The target is arsenate reductase (glutaredoxin) from Bacteroidota.

Target sequence: MTTIYHNPRCSKSREALQILEAHNEAVEIIHYLDTPPTVEELQSLLTLLHKKPKDIVRKNETLWKEKYRDKKLSGKRLLKILAKNPQLIERPIVIKKDKAIVARPPESVKEIL

Starting nanobody, numbered sequentially along the chain: QVQLQESGGGLVQAGGSLRLSCAASGTTDNIFRMGWYRQAPGKEREFVAAILRVGLKMYADSVKGRFTISRDNAKNTVYLQMNSLKPEDTAVYYCAVERGSYYSGTSTTYWGQGTQVTVSS

Backbone model:
Amino acid sequence: MTTIYHNPRCSKSREALQILEAHNEAVEIIHYLDTPPTVEELQSLLTLLHKKPKDIVRKNETLWKEKYRDKKLSGKRLLKILAKNPQLIERPIVIKKDKAIVARPPESVKEIL
Amino acid sequence: QVQLQESGGGLVQAGGSLRLSCAASGTTDNIFRMGWYRQAPGKEREFVAAILRVGLKMYADSVKGRFTISRDNAKNTVYLQMNSLKPEDTAVYYCAVERGSYYSGTSTTYWGQGTQVTVSS
């Protein structure tokens, strides 16, 4: 069982899904733009990823550049911003068992298979 | 349509335990997130715990170490074991279940009717 935080409009997210399907993974898709992760879900993801909140921010998003880029944000405050603005979350995030990865490049999903 | 059946609430003394259950029926394919929220009188509904189908568990800071979430994927049932209960855990507890489509960008959240948990001093 493999879970992907997926954006079907993102080529890297689609490529990661195709790789999972080619490896015959039983894939569960989370459309995180529709049903955003909570702050607590993001905390659990970051623990598995061994990353800090800022490491999973999409810094090219207009919202980030205009409103948050130049602000001092605590990790907790940043997680609340990401939960309220899921377009700011880097994708795709892939989970298998107790491992997770941000699949950029998409081929890196193979590292947790 | 997903239907939710909650059980296990009630009255308990501080330090006691309760186990909540929530069974999902109906269209239950692709239930990817199951969990619990709670709402005390005069307060906003707050997150308690959730679990993904893959087994990733999430807890609010206020319940970590006291509450344990689990799910039976074959039965589409989520459980919340609540130990070392405190008066501040008193609330209506709501089951929340999220279901999605494989390739579509559409997901839906379903809510239970709520079950009362009361912890007396």

All structures and binding effects here are computed estimates that would need testing in the laboratory.

Is predicted binding to the target worse or better with L56F?

Neither; it is about the same, and the starting design remains the parent. Leu56, in the binder's CDR2 loop, rests against Ser44, Leu45 and Leu48 on a target helix. Phenylalanine keeps these contacts and also reaches the target's Ile95. Elsewhere, the binder's Lys57 loses its backbone hydrogen bond to target Ser44, and its Ser107 trades packing against target Thr35 for a hydrogen bond. The gains and losses may cancel.

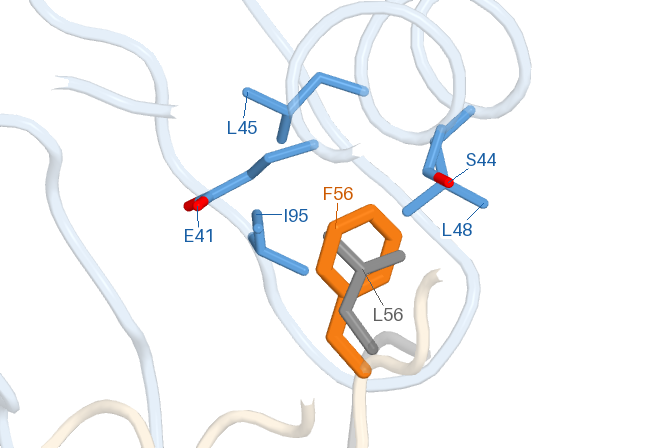
L56F beside target Glu41, Ser44, Leu45, Leu48 and Ile95, with the old side chain gray, the new one orange and target residues blue. Dashes in these pictures mark polar contacts in a single prediction; the description keeps to bonds found in a majority of the models.

How would Y102T, S104D and G105S together change the binder's engagement with the target?

They are predicted to weaken it greatly, so the parent stays. In its CDR3, Tyr102 hydrogen-bonds to target Glu21 and lies against Val27 and Ile29. Binder Ser104 makes a backbone hydrogen bond to target His31, while Gly105 grazes the target's His31 and Asp34. The mutant cannot be placed reliably on the target. Threonine may be too short to stand in for tyrosine, but no single replacement can be blamed.

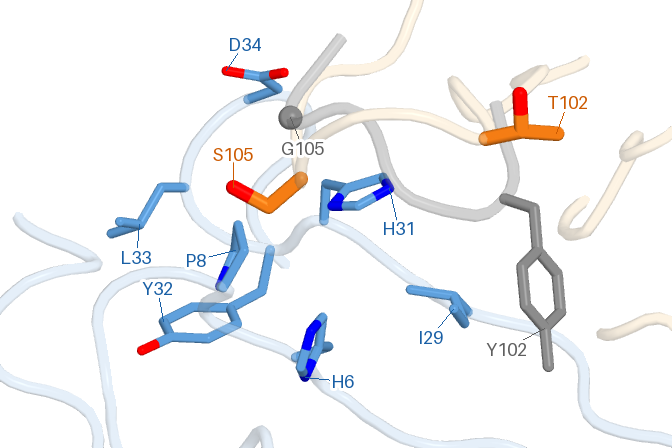
Y102T and G105S laid onto the parent's pose, near target Ile29, His31, Tyr32 and Asp34.

Is the mutant with Y59F, Y102R and S104E predicted to bind more strongly?

Yes, and it becomes the parent. Position 59 in CDR2 only brushes target Glu40 with either ring. Arg102 exchanges the tyrosine's contacts for a hydrogen bond to the backbone of target Val27, and Glu104 loses the serine's bond to target His31. The target's Thr35 gains a hydrogen bond from binder Ser107 but loses contact with Phe32. Arginine may suit this acidic surface, though its contribution is not isolated.

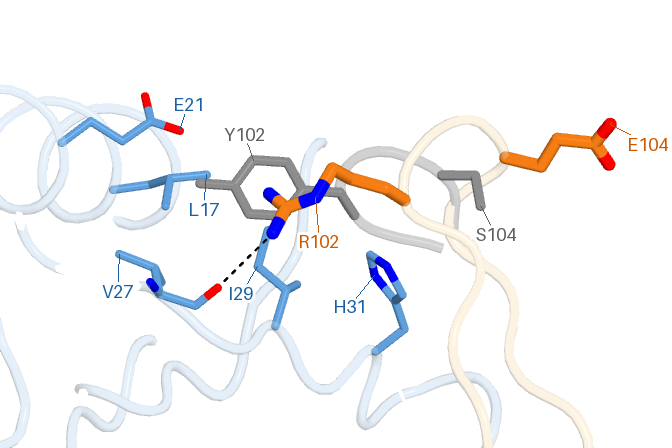
Y102R and S104E with target Leu17, Glu21, Val27, Ile29 and His31.

Does combining R33S, L56F and R102Y improve complementarity at the interface?

No, predicted binding worsens sharply, and the mutant is set aside. In the parent, CDR1's Arg33 forms a salt bridge with target Glu41, Leu56 sits on the target helix, and Arg102 bonds to target Val27. No dependable binding arrangement emerges for the mutant. Since L56F alone is neutral in the starting design, losing one or both arginines is the likelier cause.

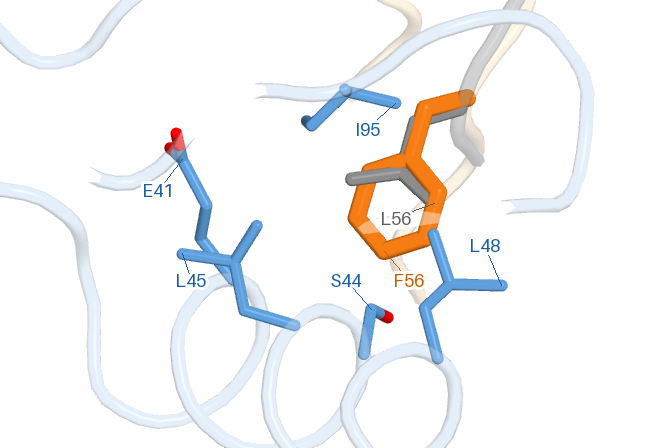
L56F laid onto the parent's pose, near target Glu41, Ser44, Leu45, Leu48 and Ile95.

Is L56I likely to strengthen binding?

No, it is predicted to weaken it greatly, so Leu56 stays. The leucine fits against target Ser44, Leu45 and Leu48, whereas the mutant's position on the target is uncertain. Isoleucine is similarly hydrophobic but branches closer to the backbone than leucine or phenylalanine, which suggests that shape matters here.

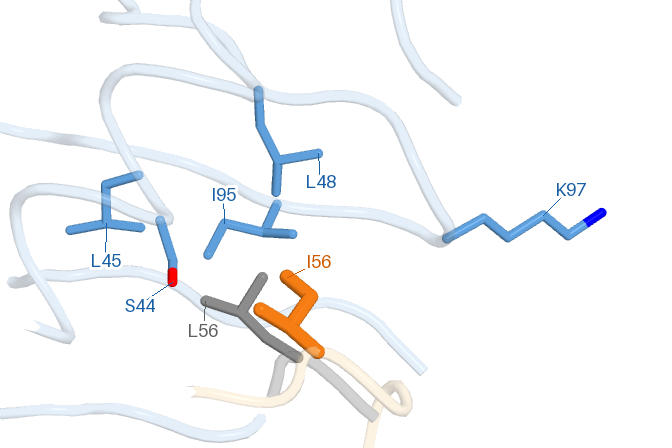
L56I with target Ser44, Leu45, Leu48, Ile95 and Lys97.

Can I order the mutant with L56Y, R102Y and G105Q without expecting to lose binding?

No, computed binding drops steeply, and the parent is kept. The replacements affect Leu56 on the target helix, Arg102 at target Val27, and Gly105 beside target His31 and Asp34. There is no trustworthy complex from which to read new contacts. A hydroxyl among hydrophobic residues, a lost positive charge or crowding where glycine was could each contribute.

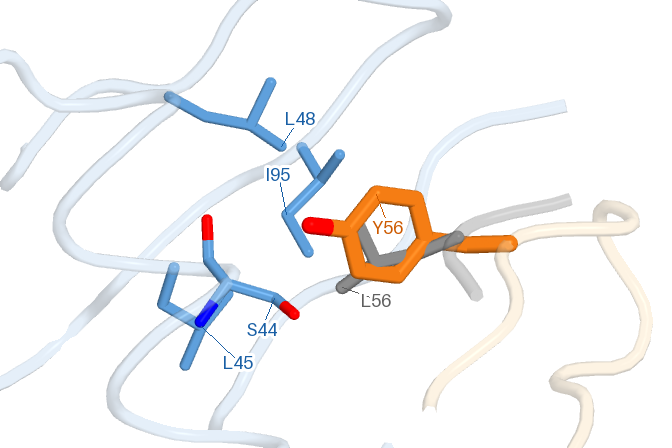
L56Y with target Ser44, Leu45, Leu48 and Ile95.

Is modelled binding worse or better with V54N, M58S and S107T?

Far worse, and none is carried forward. In the parent's CDR2, Val54 touches target Thr3 and Ile95, and Met58 lies along target Glu40 and Glu41. Its Ser107 hydrogen-bonds to target Asp34 and Thr35. The mutant finds no convincing fit, perhaps because two nonpolar side chains become polar, although S107T could also play a part.

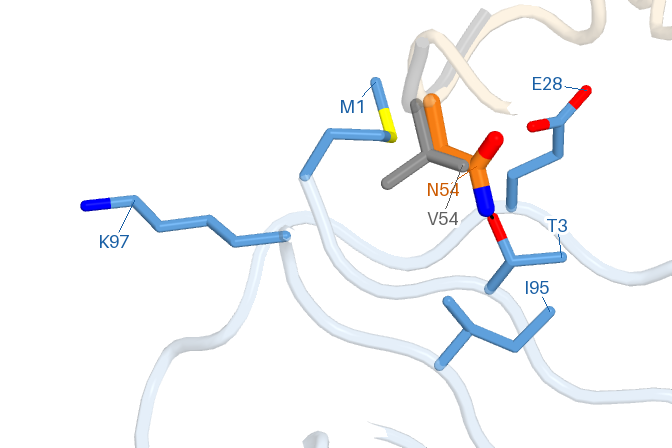
V54N with target Met1, Thr3, Glu28, Ile95 and Lys97.

How would E104S change engagement with the target?

It is predicted to strengthen it, and this mutant becomes the parent. Neither glutamate nor the restored serine holds a steady contact from this CDR3 position, and hydrogen bonds from binder Arg102 and Ser107 to target Val27 and Thr35 disappear. The contacts therefore do not explain the gain. Removing a negative charge near an acidic surface is one possible reason.

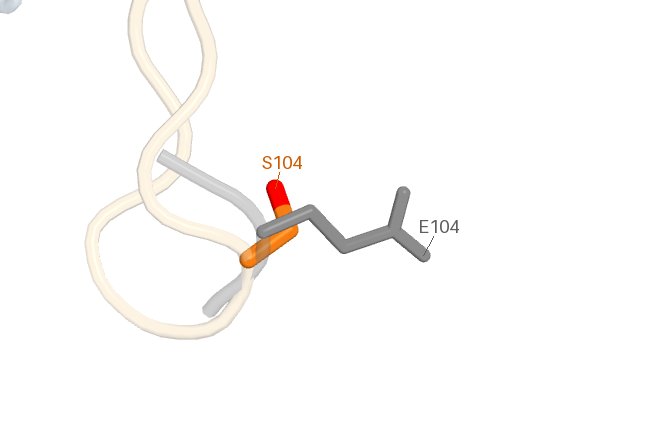
E104S, with no target residue close enough to be drawn.

Is the F32R mutant predicted to bind the target more strongly?

No, it appears to bind more weakly in the model, so Phe32 stays. This CDR1 ring leans on target Glu28 and Ile30. Arginine only skims the target's Glu28, Ile29 and Thr35, and a new backbone hydrogen bond from binder Gly105 to Thr35 seems too little to repay the lost packing.

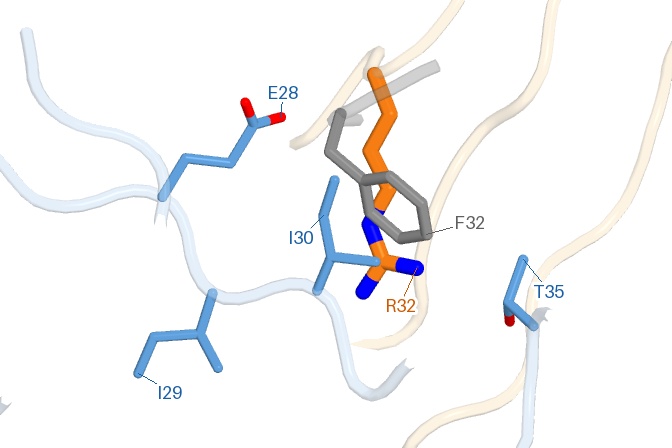
F32R with target Glu28, Ile29, Ile30 and Thr35.

Does L52D improve complementarity with the target?

No, predicted binding becomes much worse, and the parent stands. Leu52 in CDR2 makes a hydrophobic contact with target Ile30, while the mutant has no well-defined placement. Aspartate would probably be costly to strip of water beside this nonpolar side chain, and the target's nearby Glu41 might repel it.

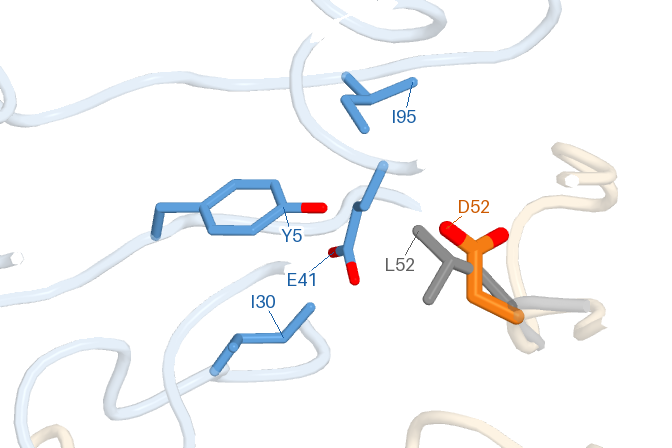
L52D laid onto the parent's pose, near target Tyr5, Ile30, Glu41 and Ile95.

Is F32K likely to strengthen binding?

No, a large loss is predicted, and Phe32 is again retained. Lysine forms a salt bridge with target Glu28 and a hydrogen bond to the backbone of Ile29, and binder Gly105 gains a backbone bond to target Thr35. Like arginine, however, lysine gives up the ring's packing against target Ile30. Polar bonds must compete with water and apparently cannot make up for it.

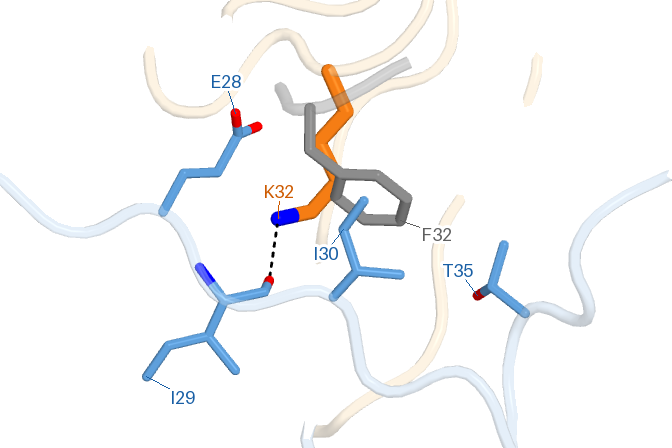
F32K with target Glu28, Ile29, Ile30 and Thr35.

Can I order L52N and expect binding to hold?

No, modelled binding falls sharply, so Leu52 stays. Without the leucine against target Ile30, the binder again has no reliable placement. Asparagine is uncharged yet also fares badly, so the loss of hydrophobic contact explains both replacements better than charge alone.

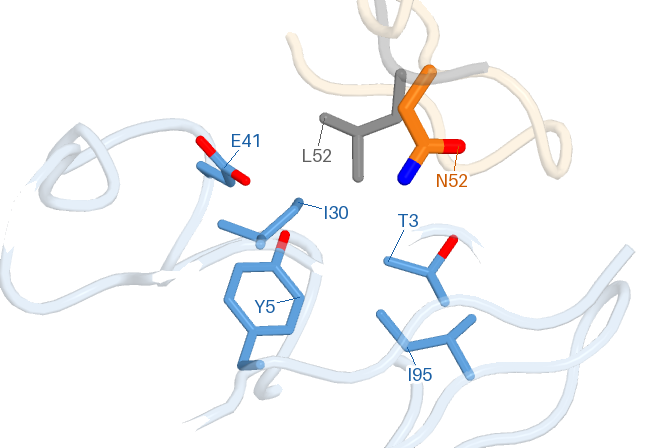
L52N with target Thr3, Tyr5, Ile30, Glu41 and Ile95.

Is predicted binding worse or better with S101L?

Worse, and the parent is unchanged. Ser101 in CDR3 hardly meets target His31, whereas Leu101 makes a backbone hydrogen bond to it. Binder Arg102, Tyr103 and Thr106 also gain hydrogen bonds, to target Val27, Glu21 and Asp34 respectively. These added contacts leave the decline unexplained.

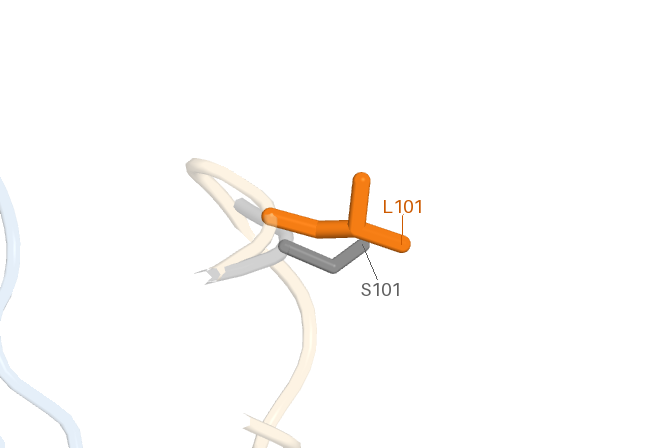
S101L, with no target residue near enough to be drawn.

How would R33L, K57Y and E98N change the binder's engagement?

They are expected to weaken it severely and are not kept. In the parent, Arg33 pairs with target Glu41, Lys57 makes a backbone hydrogen bond to target Ser44, and CDR3's Glu98 rests on target Thr35. The mutant's complex is too uncertain to interpret. The missing salt bridge is a plausible cause, but the three effects cannot be separated.

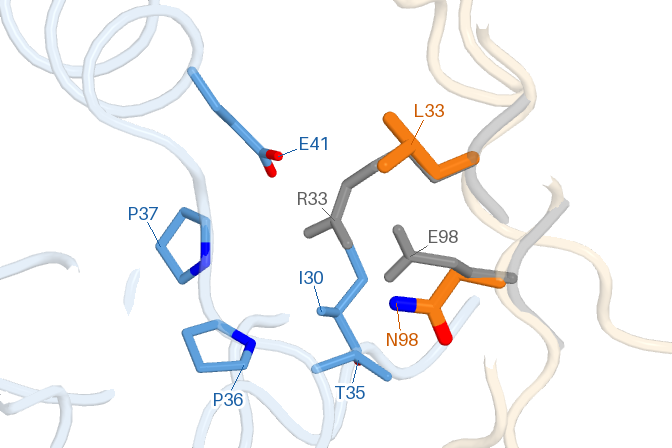
R33L and E98N laid onto the parent's pose, near target Ile30, Thr35, Pro36, Pro37 and Glu41.

Is the M58Y mutant predicted to bind more strongly?

No, it appears comparable, so Met58 stays. Tyrosine covers target Glu40 and Glu41 as methionine does and adds a hydrogen bond to Glu41, while binder Lys57 loses its backbone bond to target Ser44. This CDR2 position seems to accept either large side chain.

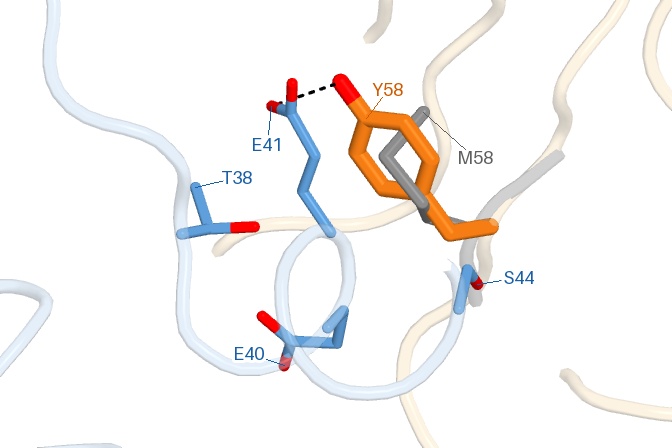
M58Y with target Thr38, Glu40, Glu41 and Ser44.

Do R33L, V54I and S107G improve complementarity at the interface?

No, computed binding is far worse, and the parent remains. Its Arg33 pairs with target Glu41, its Val54 touches target Met1 and Ile95, and its Ser107 meets target Asp34 and Thr35. The mutant settles into no clear arrangement. Arg33 is again a suspect, though extra bulk at 54 or a more flexible CDR3 could also matter.

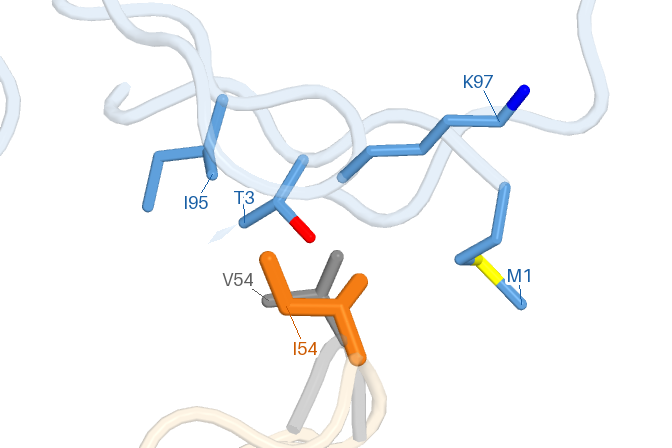
V54I laid onto the parent's pose, near target Met1, Thr3, Ile95 and Lys97.

Is E98L likely to strengthen binding?

Yes, the prediction improves, and the replacement is kept. Leu98 has less contact with target Thr35 than glutamate does, but further along CDR3, Arg102 regains its hydrogen bond to target Val27, and both Arg102 and Ser104 gain backbone bonds to target His31. The benefit may be indirect, through a better-seated loop or less negative charge.

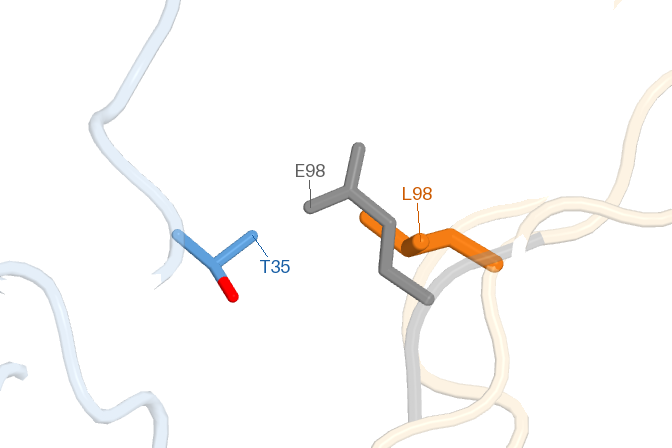
E98L with target Thr35.

The best design overall carries Y59F, E98L and Y102R, with Ser104 restored, and is predicted to bind far better than the starting nanobody.

Final sequence: QVQLQESGGGLVQAGGSLRLSCAASGTTDNIFRMGWYRQAPGKEREFVAAILRVGLKMFADSVKGRFTISRDNAKNTVYLQMNSLKPEDTAVYYCAVLRGSRYSGTSTTYWGQGTQVTVSS

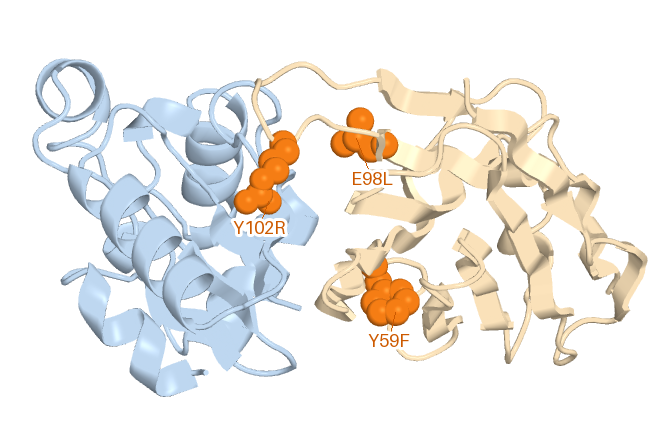
The final complex, with the target pale blue, the binder pale orange and side chains that differ from the start as orange spheres.

What does this target want from a binder?

The predictions favor well-fitting hydrophobic side chains in CDR1 and CDR2: Phe32 on target Glu28 and Ile30, Val54 by target Met1, Thr3 and Ile95, and Leu56 and Met58 along the target helix. Phenylalanine at 56 and tyrosine at 58 are tolerated without gain. Binder Leu52 and Arg33 also look worth keeping, although neither shows a steady contact in the final model and Arg33 is only ever replaced alongside other residues.

In CDR3, they favor uncharged residues over glutamate at 98 and 104, with the loop making backbone hydrogen bonds to target His31. Arg102 suits the final model, forming a salt bridge with target Glu21 and contacting Val27 and Ile29, though it is never tested alone.

They disfavor arginine or lysine at binder position 32, aspartate or asparagine at 52, isoleucine at 56 and leucine at 101. On this surface, extra polar bonds appear to be a poor trade for existing hydrophobic packing.